# Substitutions in a nanobody against a DUF3805 domain-containing protein

The starting design is a 118-residue nanobody (VHH) modelled against a DUF3805 domain-containing protein from a Gammaproteobacteria bacterium. No experiment stands behind these structures or binding outcomes; all are computed predictions.

Target sequence: MKTFESNTWSINLPDDWDEEHDDEGVTLFNPHGSGALEISAVERDEVVDDGFLEFMAAEHLEAGAEPSEVEFGDFEGLEFGYGGDDDNYWREWYLRADNLMLYITYHCPLADEGGEDDEVDAILETLTLL

Starting nanobody: QVKLEESGGGLVQAGGSLRLSCAASGRDVSNFVMGWFRQTPGKERELVAAISGLGLYTHYADSVKGRFTISRDNAKSTVYLQMNSLKPEDTAVYYCAAWRLRDFLSYWGPGTQVTVSS

A model of the two together, with the target as the first chain:
């Protein structure tokens, strides 16, 4: 396990996972795996309440999606899973801790749906508010 | 490409009201979050109010809750900010924005000045 650390949060990765940074956030992936995990952060001046979290997830909620309520490490929030019209399987998370919201996506080809889910969940369990 | 144009800004006495409008053109923005940010000199721009694509979800800064109301009319591609009980501290340049988190797309208007005199 190795650690990726931002200014406000950290996550642990298996040693065979890589990271790529850009202006929007970080992409985490196993080069021999099937999908990619992308994380970006929204830092507020106040605690992220239920209303803000639902507002950020509004596109899915207005489309009638039913989220799962989840907890991952120091964070909690909403998860959505779906098959996209791009032939990808998608998981999206809107997670909060204090004044921080993380927007997280995972995608892989539909043919690989579920194959990395347990490893992705285990990685997300290591999320830490700094 | 989306063009946003604000209107309705101006000078108003404390306790008064203004209604800002923001018209979008260029493409259909009905699936974008739209909203208003404001900025005073020397400070960072702050979110004032935002509304989801279908309008079922809204968000307000604590400083404006109960006084400001955001709404949208997708048939006219327009978002509105009704500002009541205005205070001198509401004085700022107000920017209309349209954004979509999944794509990291964002569009901004040129801004309109609101000045609240005591």

Residues are numbered sequentially along each chain, without an antibody numbering scheme.

The nanobody's CDR2 loop lies against a helical stretch of the target. Binder residues V33, A50, Y57 and H59 surround target F55, while binder S52 and the backbone of residues 54 to 56 hydrogen-bond to target E62. In CDR3, L101 touches target Y103, R102 pairs with target E59, and F104 rests against target E24.

## 1. I51Q and L101I

With I51Q in CDR2 and L101I in CDR3, the predicted interface is worse than that of the starting design. Position 51 only grazes target F55 with either side chain. Residue 101 trades target Y103 for M56, and binder R102 gains a hydrogen bond to target Y82. Either the branched isoleucine or the polar glutamine could be responsible.

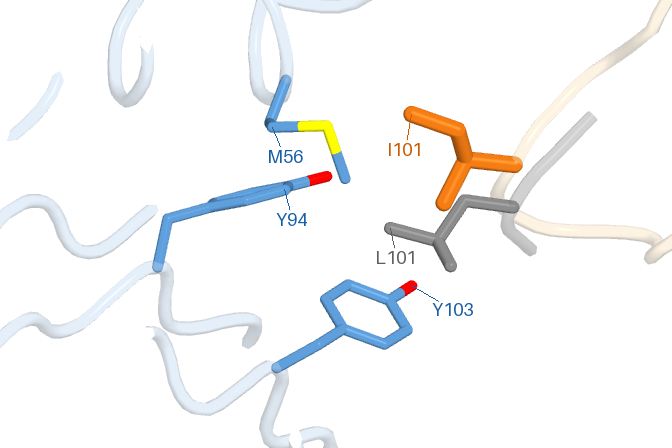
L101I near target M56, Y94 and Y103, with the old side chain gray, the new one orange and target residues blue. In every panel, a dashed line is a polar contact in that particular model; only those that persist from model to model count as bonds in the text.

## 2. G55R

G55R, in CDR2, is predicted to be strongly unfavorable for binding. The backbone hydrogen bond to target E62 survives, so the contacts do not explain the loss. Glycine may allow a loop conformation that arginine adopts poorly.

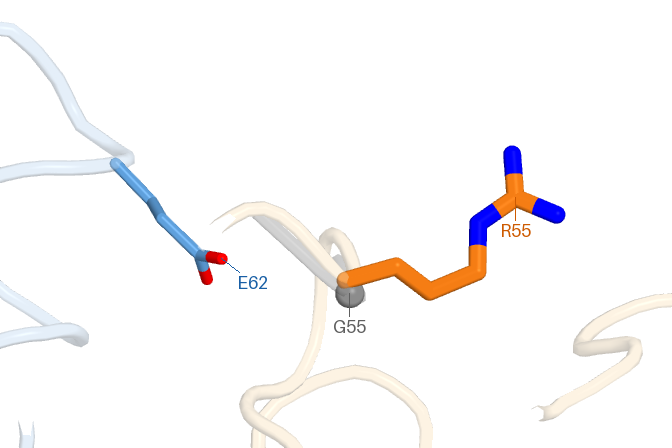
G55R beside target E62.

## 3. A50V and I51L

Changing CDR2 by A50V and I51L brings a large predicted impairment. Residue 50 still sits against target F55, and residue 51 still only brushes it. Valine might crowd the ring, but the contacts show no cause, and the two substitutions cannot be separated.

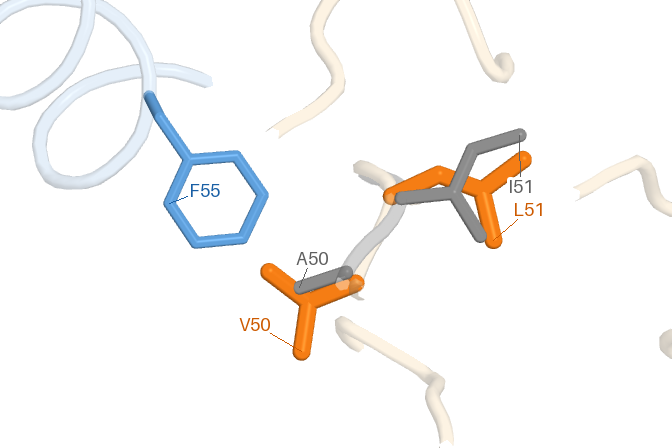
A50V and I51L near target F55.

## 4. S52F and L54I

For the CDR2 pair S52F and L54I, predicted binding is greatly weakened. Both original residues hydrogen-bond to target E62, whereas the variant has no reliable docked position. Phenylalanine removes the serine hydroxyl and adds bulk, a plausible cause, although isoleucine may contribute.

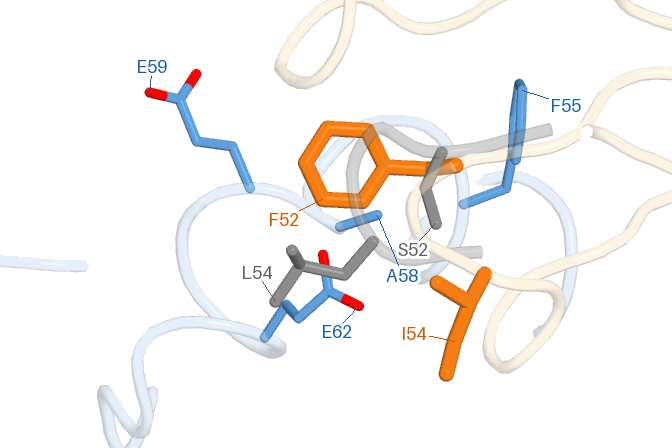
S52F and L54I with target F55, A58, E59 and E62.

## 5. R102K

After R102K in CDR3, the binder is expected to hold the target about as tightly as before. Arginine forms a salt bridge with target E59. Lysine instead pairs with E92, hydrogen-bonds to Y82 and lies against W90, all on the target's strands. The two arrangements appear comparable, and the starting design remains the best design so far.

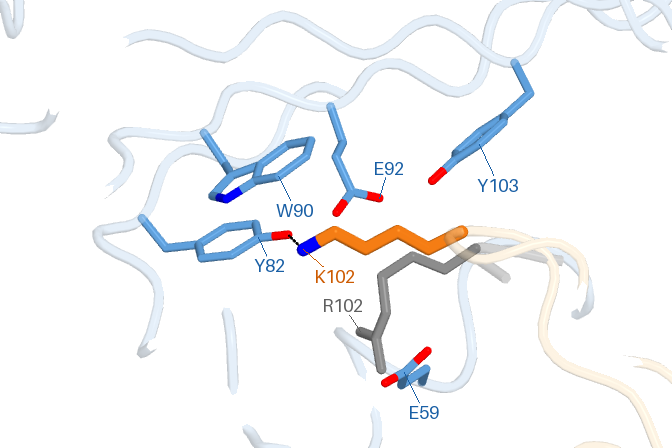
R102K among target E59, Y82, W90 and E92.

## 6. L54A

The interface with L54A, in CDR2, is predicted to match that of the best design so far. Alanine still touches target E62 and keeps the backbone hydrogen bond, suggesting that the longer side chain adds little. The substitution is not adopted.

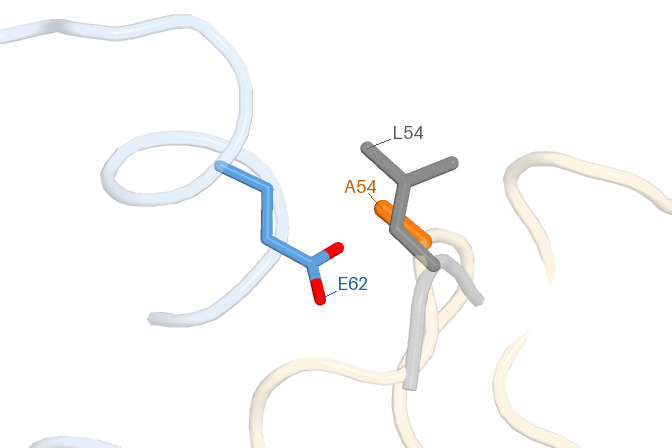
L54A beside target E62.

## 7. H59I and W99F

H59I in CDR2 and W99F in CDR3 are together favorable for predicted binding. Isoleucine gives up histidine's hydrogen bond to target R44 but stays against F52 and F55, whose rings should suit a nonpolar neighbor. Residue 99 makes no lasting contact in either form, so H59I is the likelier contributor, though it is not tested alone. Both are carried forward.

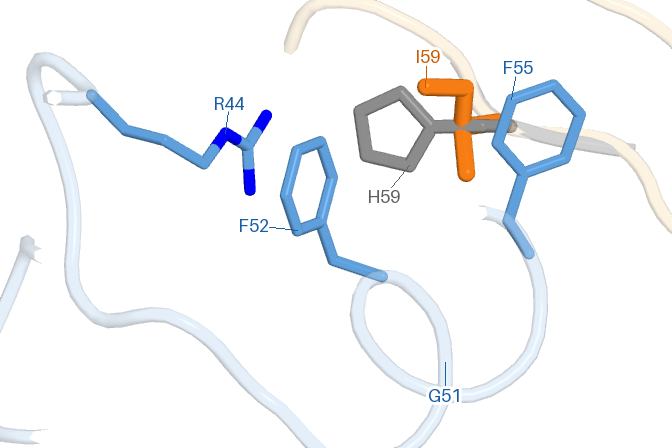
H59I with target R44, F52 and F55.

## 8. N31T

Changing CDR1 by N31T has no net effect on predicted binding. Asparagine only skims target E59, and threonine makes no steady contact, so there seems little to lose. N31 stays.

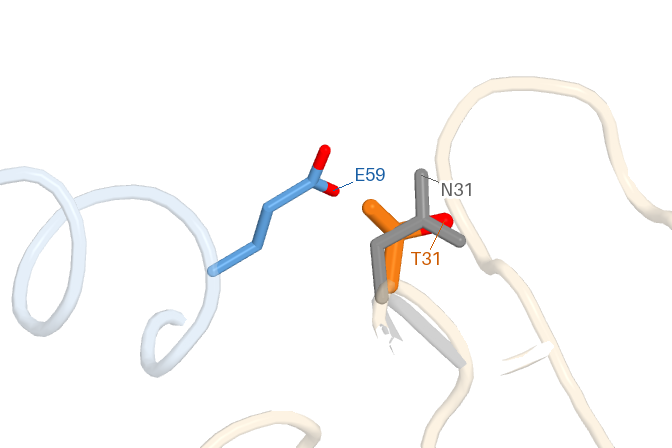
N31T near target E59.

## 9. L56V, Y57S, L101N and R102T

With L56V and Y57S in CDR2 and L101N and R102T in CDR3, predicted binding falls far below that of the best design so far. No dependable pose emerges. Previously, L56 binds target E62, Y57 spreads along the helix, L101 touches Y103, and R102 meets Y82 and W90. Shrinking side chains in both loops probably removes too much contact surface, but no single substitution can be blamed.

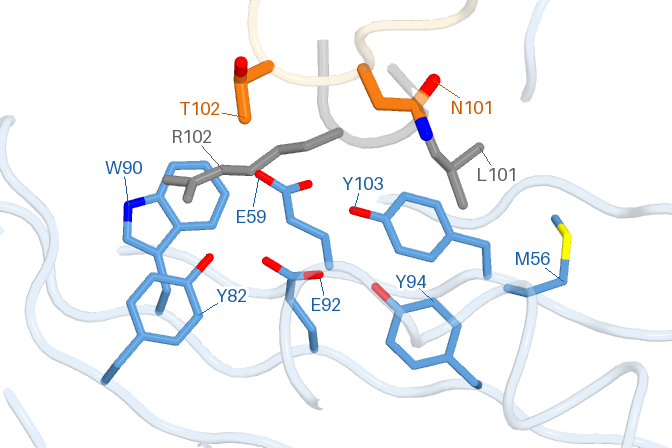
L101N and R102T laid onto the earlier design's pose, near target M56, Y82, W90 and Y103.

## 10. F104R

After F104R in CDR3, the binder is predicted to grip the target more tightly. Phenylalanine rests against target E24 and S40, whereas arginine forms salt bridges with D22, E24 and E38. A positive charge evidently suits this acidic patch better than a neutral ring. Binder R100 also gains a salt bridge to target E59, and R102 now touches E92. F104R is carried forward.

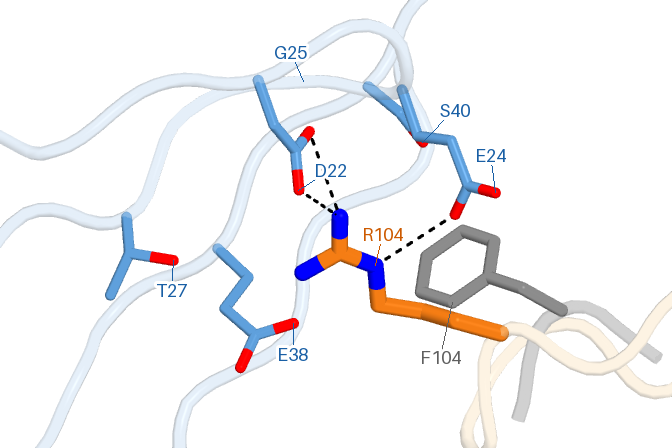
F104R among target D22, E24, E38 and S40.

## 11. L56S and L101S

With L56S in CDR2 and L101S in CDR3, the modelled interface is much worse than that of the best design so far. S56 keeps its contacts with target E62 and even adds a hydrogen bond, but S101 lets go of M56 and Y103. Binder I59 also loses target F52, and R100 loses E59. The missing nonpolar contact at 101 is a plausible cause, though L56S may share responsibility.

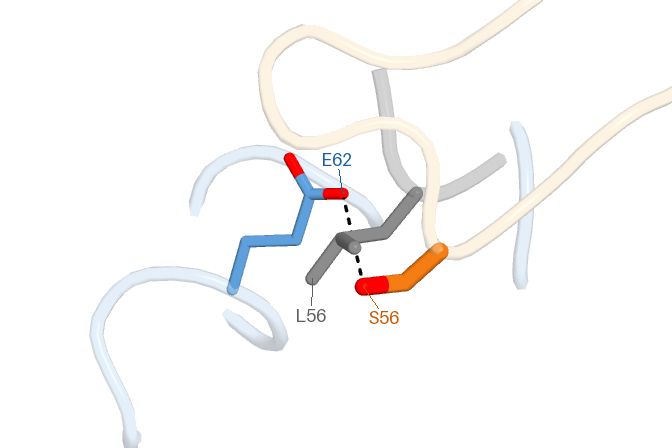
L56S beside target E62.

## 12. R102D

R102D, in CDR3, is highly unfavorable for predicted binding. Arginine hydrogen-bonds to target Y82 and, through a backbone interaction, to Y103, while lying against W90 and E92. Aspartate loses all of this and places a negative charge near target E59. Binder R104 also loses its salt bridges to D22 and E38. Charge repulsion and shorter reach probably both matter.

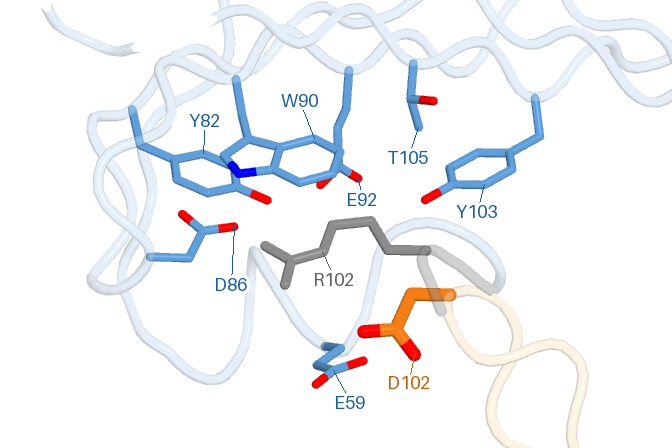
R102D among target E59, Y82, W90, E92 and Y103.

## 13. V33M, R102K, D103P and S106L

Changing CDR1 by V33M and CDR3 by R102K, D103P and S106L enhances predicted binding. The longer methionine keeps target F55 and reaches M56. K102 retains Y82 and W90 and lies against Y103, while binder residues 103 and 106 make no steady contact before or after. Binder F99 now touches target F55, and R104 exchanges its D22 and E38 salt bridges for a hydrogen bond to S40.

Fuller packing around F55 may explain the gain, as might a stiffer, less acidic CDR3. All four substitutions are carried forward, with no individual credit established.

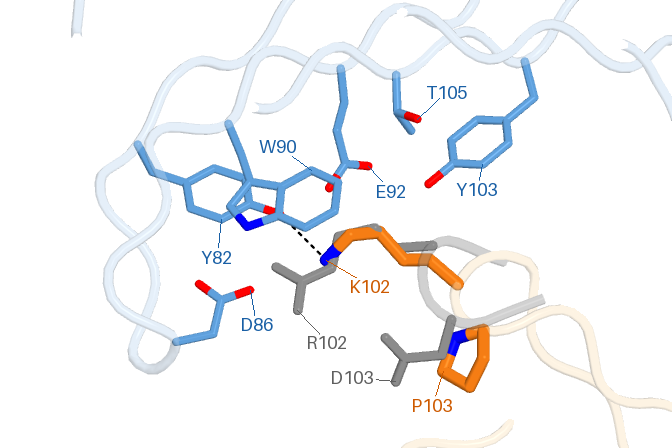
R102K and D103P near target Y82, W90, E92 and Y103.

## 14. G53D, L54V, Y57F and L101Y

For G53D, L54V and Y57F in CDR2, with L101Y in CDR3, predicted binding is severely weakened. The variant cannot be placed with confidence. In the best design so far, G53 and L54 adjoin target E62, Y57 covers the helix, and L101 touches M56 and Y103. Aspartate beside E62 could be repulsive and tyrosine at 101 too bulky, but these remain guesses.

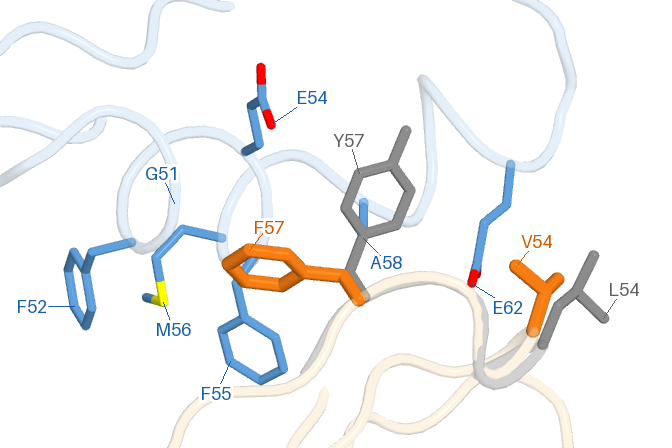
Y57F and L54V laid onto the earlier design's pose, with target E54, F55, A58 and E62.

## 15. Y57L, I59S, R100I and R104L

After Y57L and I59S in CDR2 and R100I and R104L in CDR3, the binder is expected to hold on far more loosely. L57 keeps target F55 and A58 but loses E54, L61 and E62, and S59 loses F52. Removing the arginines eliminates salt bridges to target E59 and E24 and the hydrogen bond to S40. Binder G55 also loses its bond to target E62, and framework E46 approaches the like-charged target D45. Packing and charge pairing thus appear to suffer together.

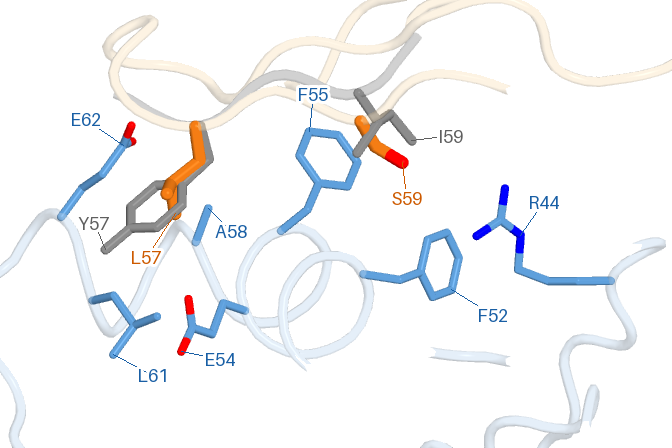
Y57L and I59S with target F52, E54, F55, A58, L61 and E62.

## 16. F99W

The predicted interface with F99W, in CDR3, is about equal to that of the best design so far. Either ring lies against target F55, although binder M33 loses target M56 and R104 loses S40. This tolerance supports, without proving, the idea that H59I drives the gain in variant 7. F99 stays.

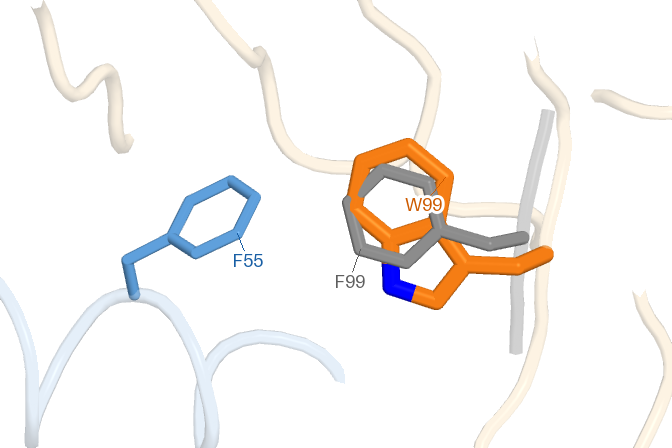
F99W beside target F55.

## 17. L54A and K102R

L54A in CDR2 and K102R in CDR3 are together neutral for predicted binding. Alanine again preserves the contacts with target E62. Arginine keeps Y82, W90 and Y103 and adds a salt bridge to E92 without evident benefit. Neither is adopted.

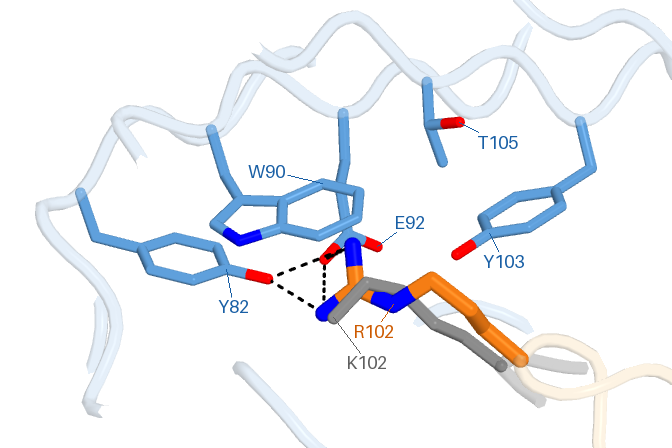
K102R among target Y82, W90, E92 and Y103.

## The final design

Variant 13 is the best overall, with a confidently modelled interface and far better predicted binding than the starting design. It carries V33M, H59I, W99F, R102K, D103P, F104R and S106L.

Final nanobody: QVKLEESGGGLVQAGGSLRLSCAASGRDVSNFMMGWFRQTPGKERELVAAISGLGLYTIYADSVKGRFTISRDNAKSTVYLQMNSLKPEDTAVYYCAAFRLKPRLLYWGPGTQVTVSS

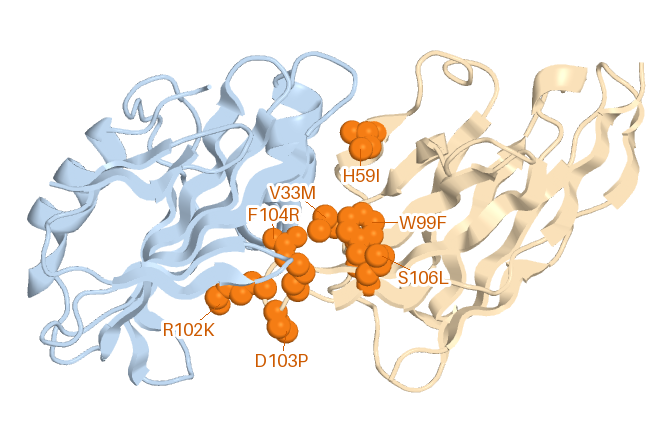
The final complex, with the target pale blue, the binder pale orange and side chains that differ from the start shown as orange spheres.

## What this target wants from a binder

The predictions favor a nonpolar cradle for target F55 and its neighbors F52 and M56, supplied by binder M33, A50, Y57, I59 and either aromatic tested at 99. L101 links the helix to target Y103. Every variant altering 57 or 101 fares worse, although always with other substitutions present.

At target E62, the predictions favor preserving S52, G55 and the CDR2 backbone hydrogen bonds. Position 54 accepts leucine or alanine.

In CDR3, they favor positive charge, most clearly arginine at 104 beside target E24. Lysine and arginine serve comparably at 102 near target Y82 and W90, and R100 pairs with target E59. The changes to avoid are aspartate at 102, arginine at 55, and combinations that add bulk at 50 or 52 or strip away the large contacting side chains.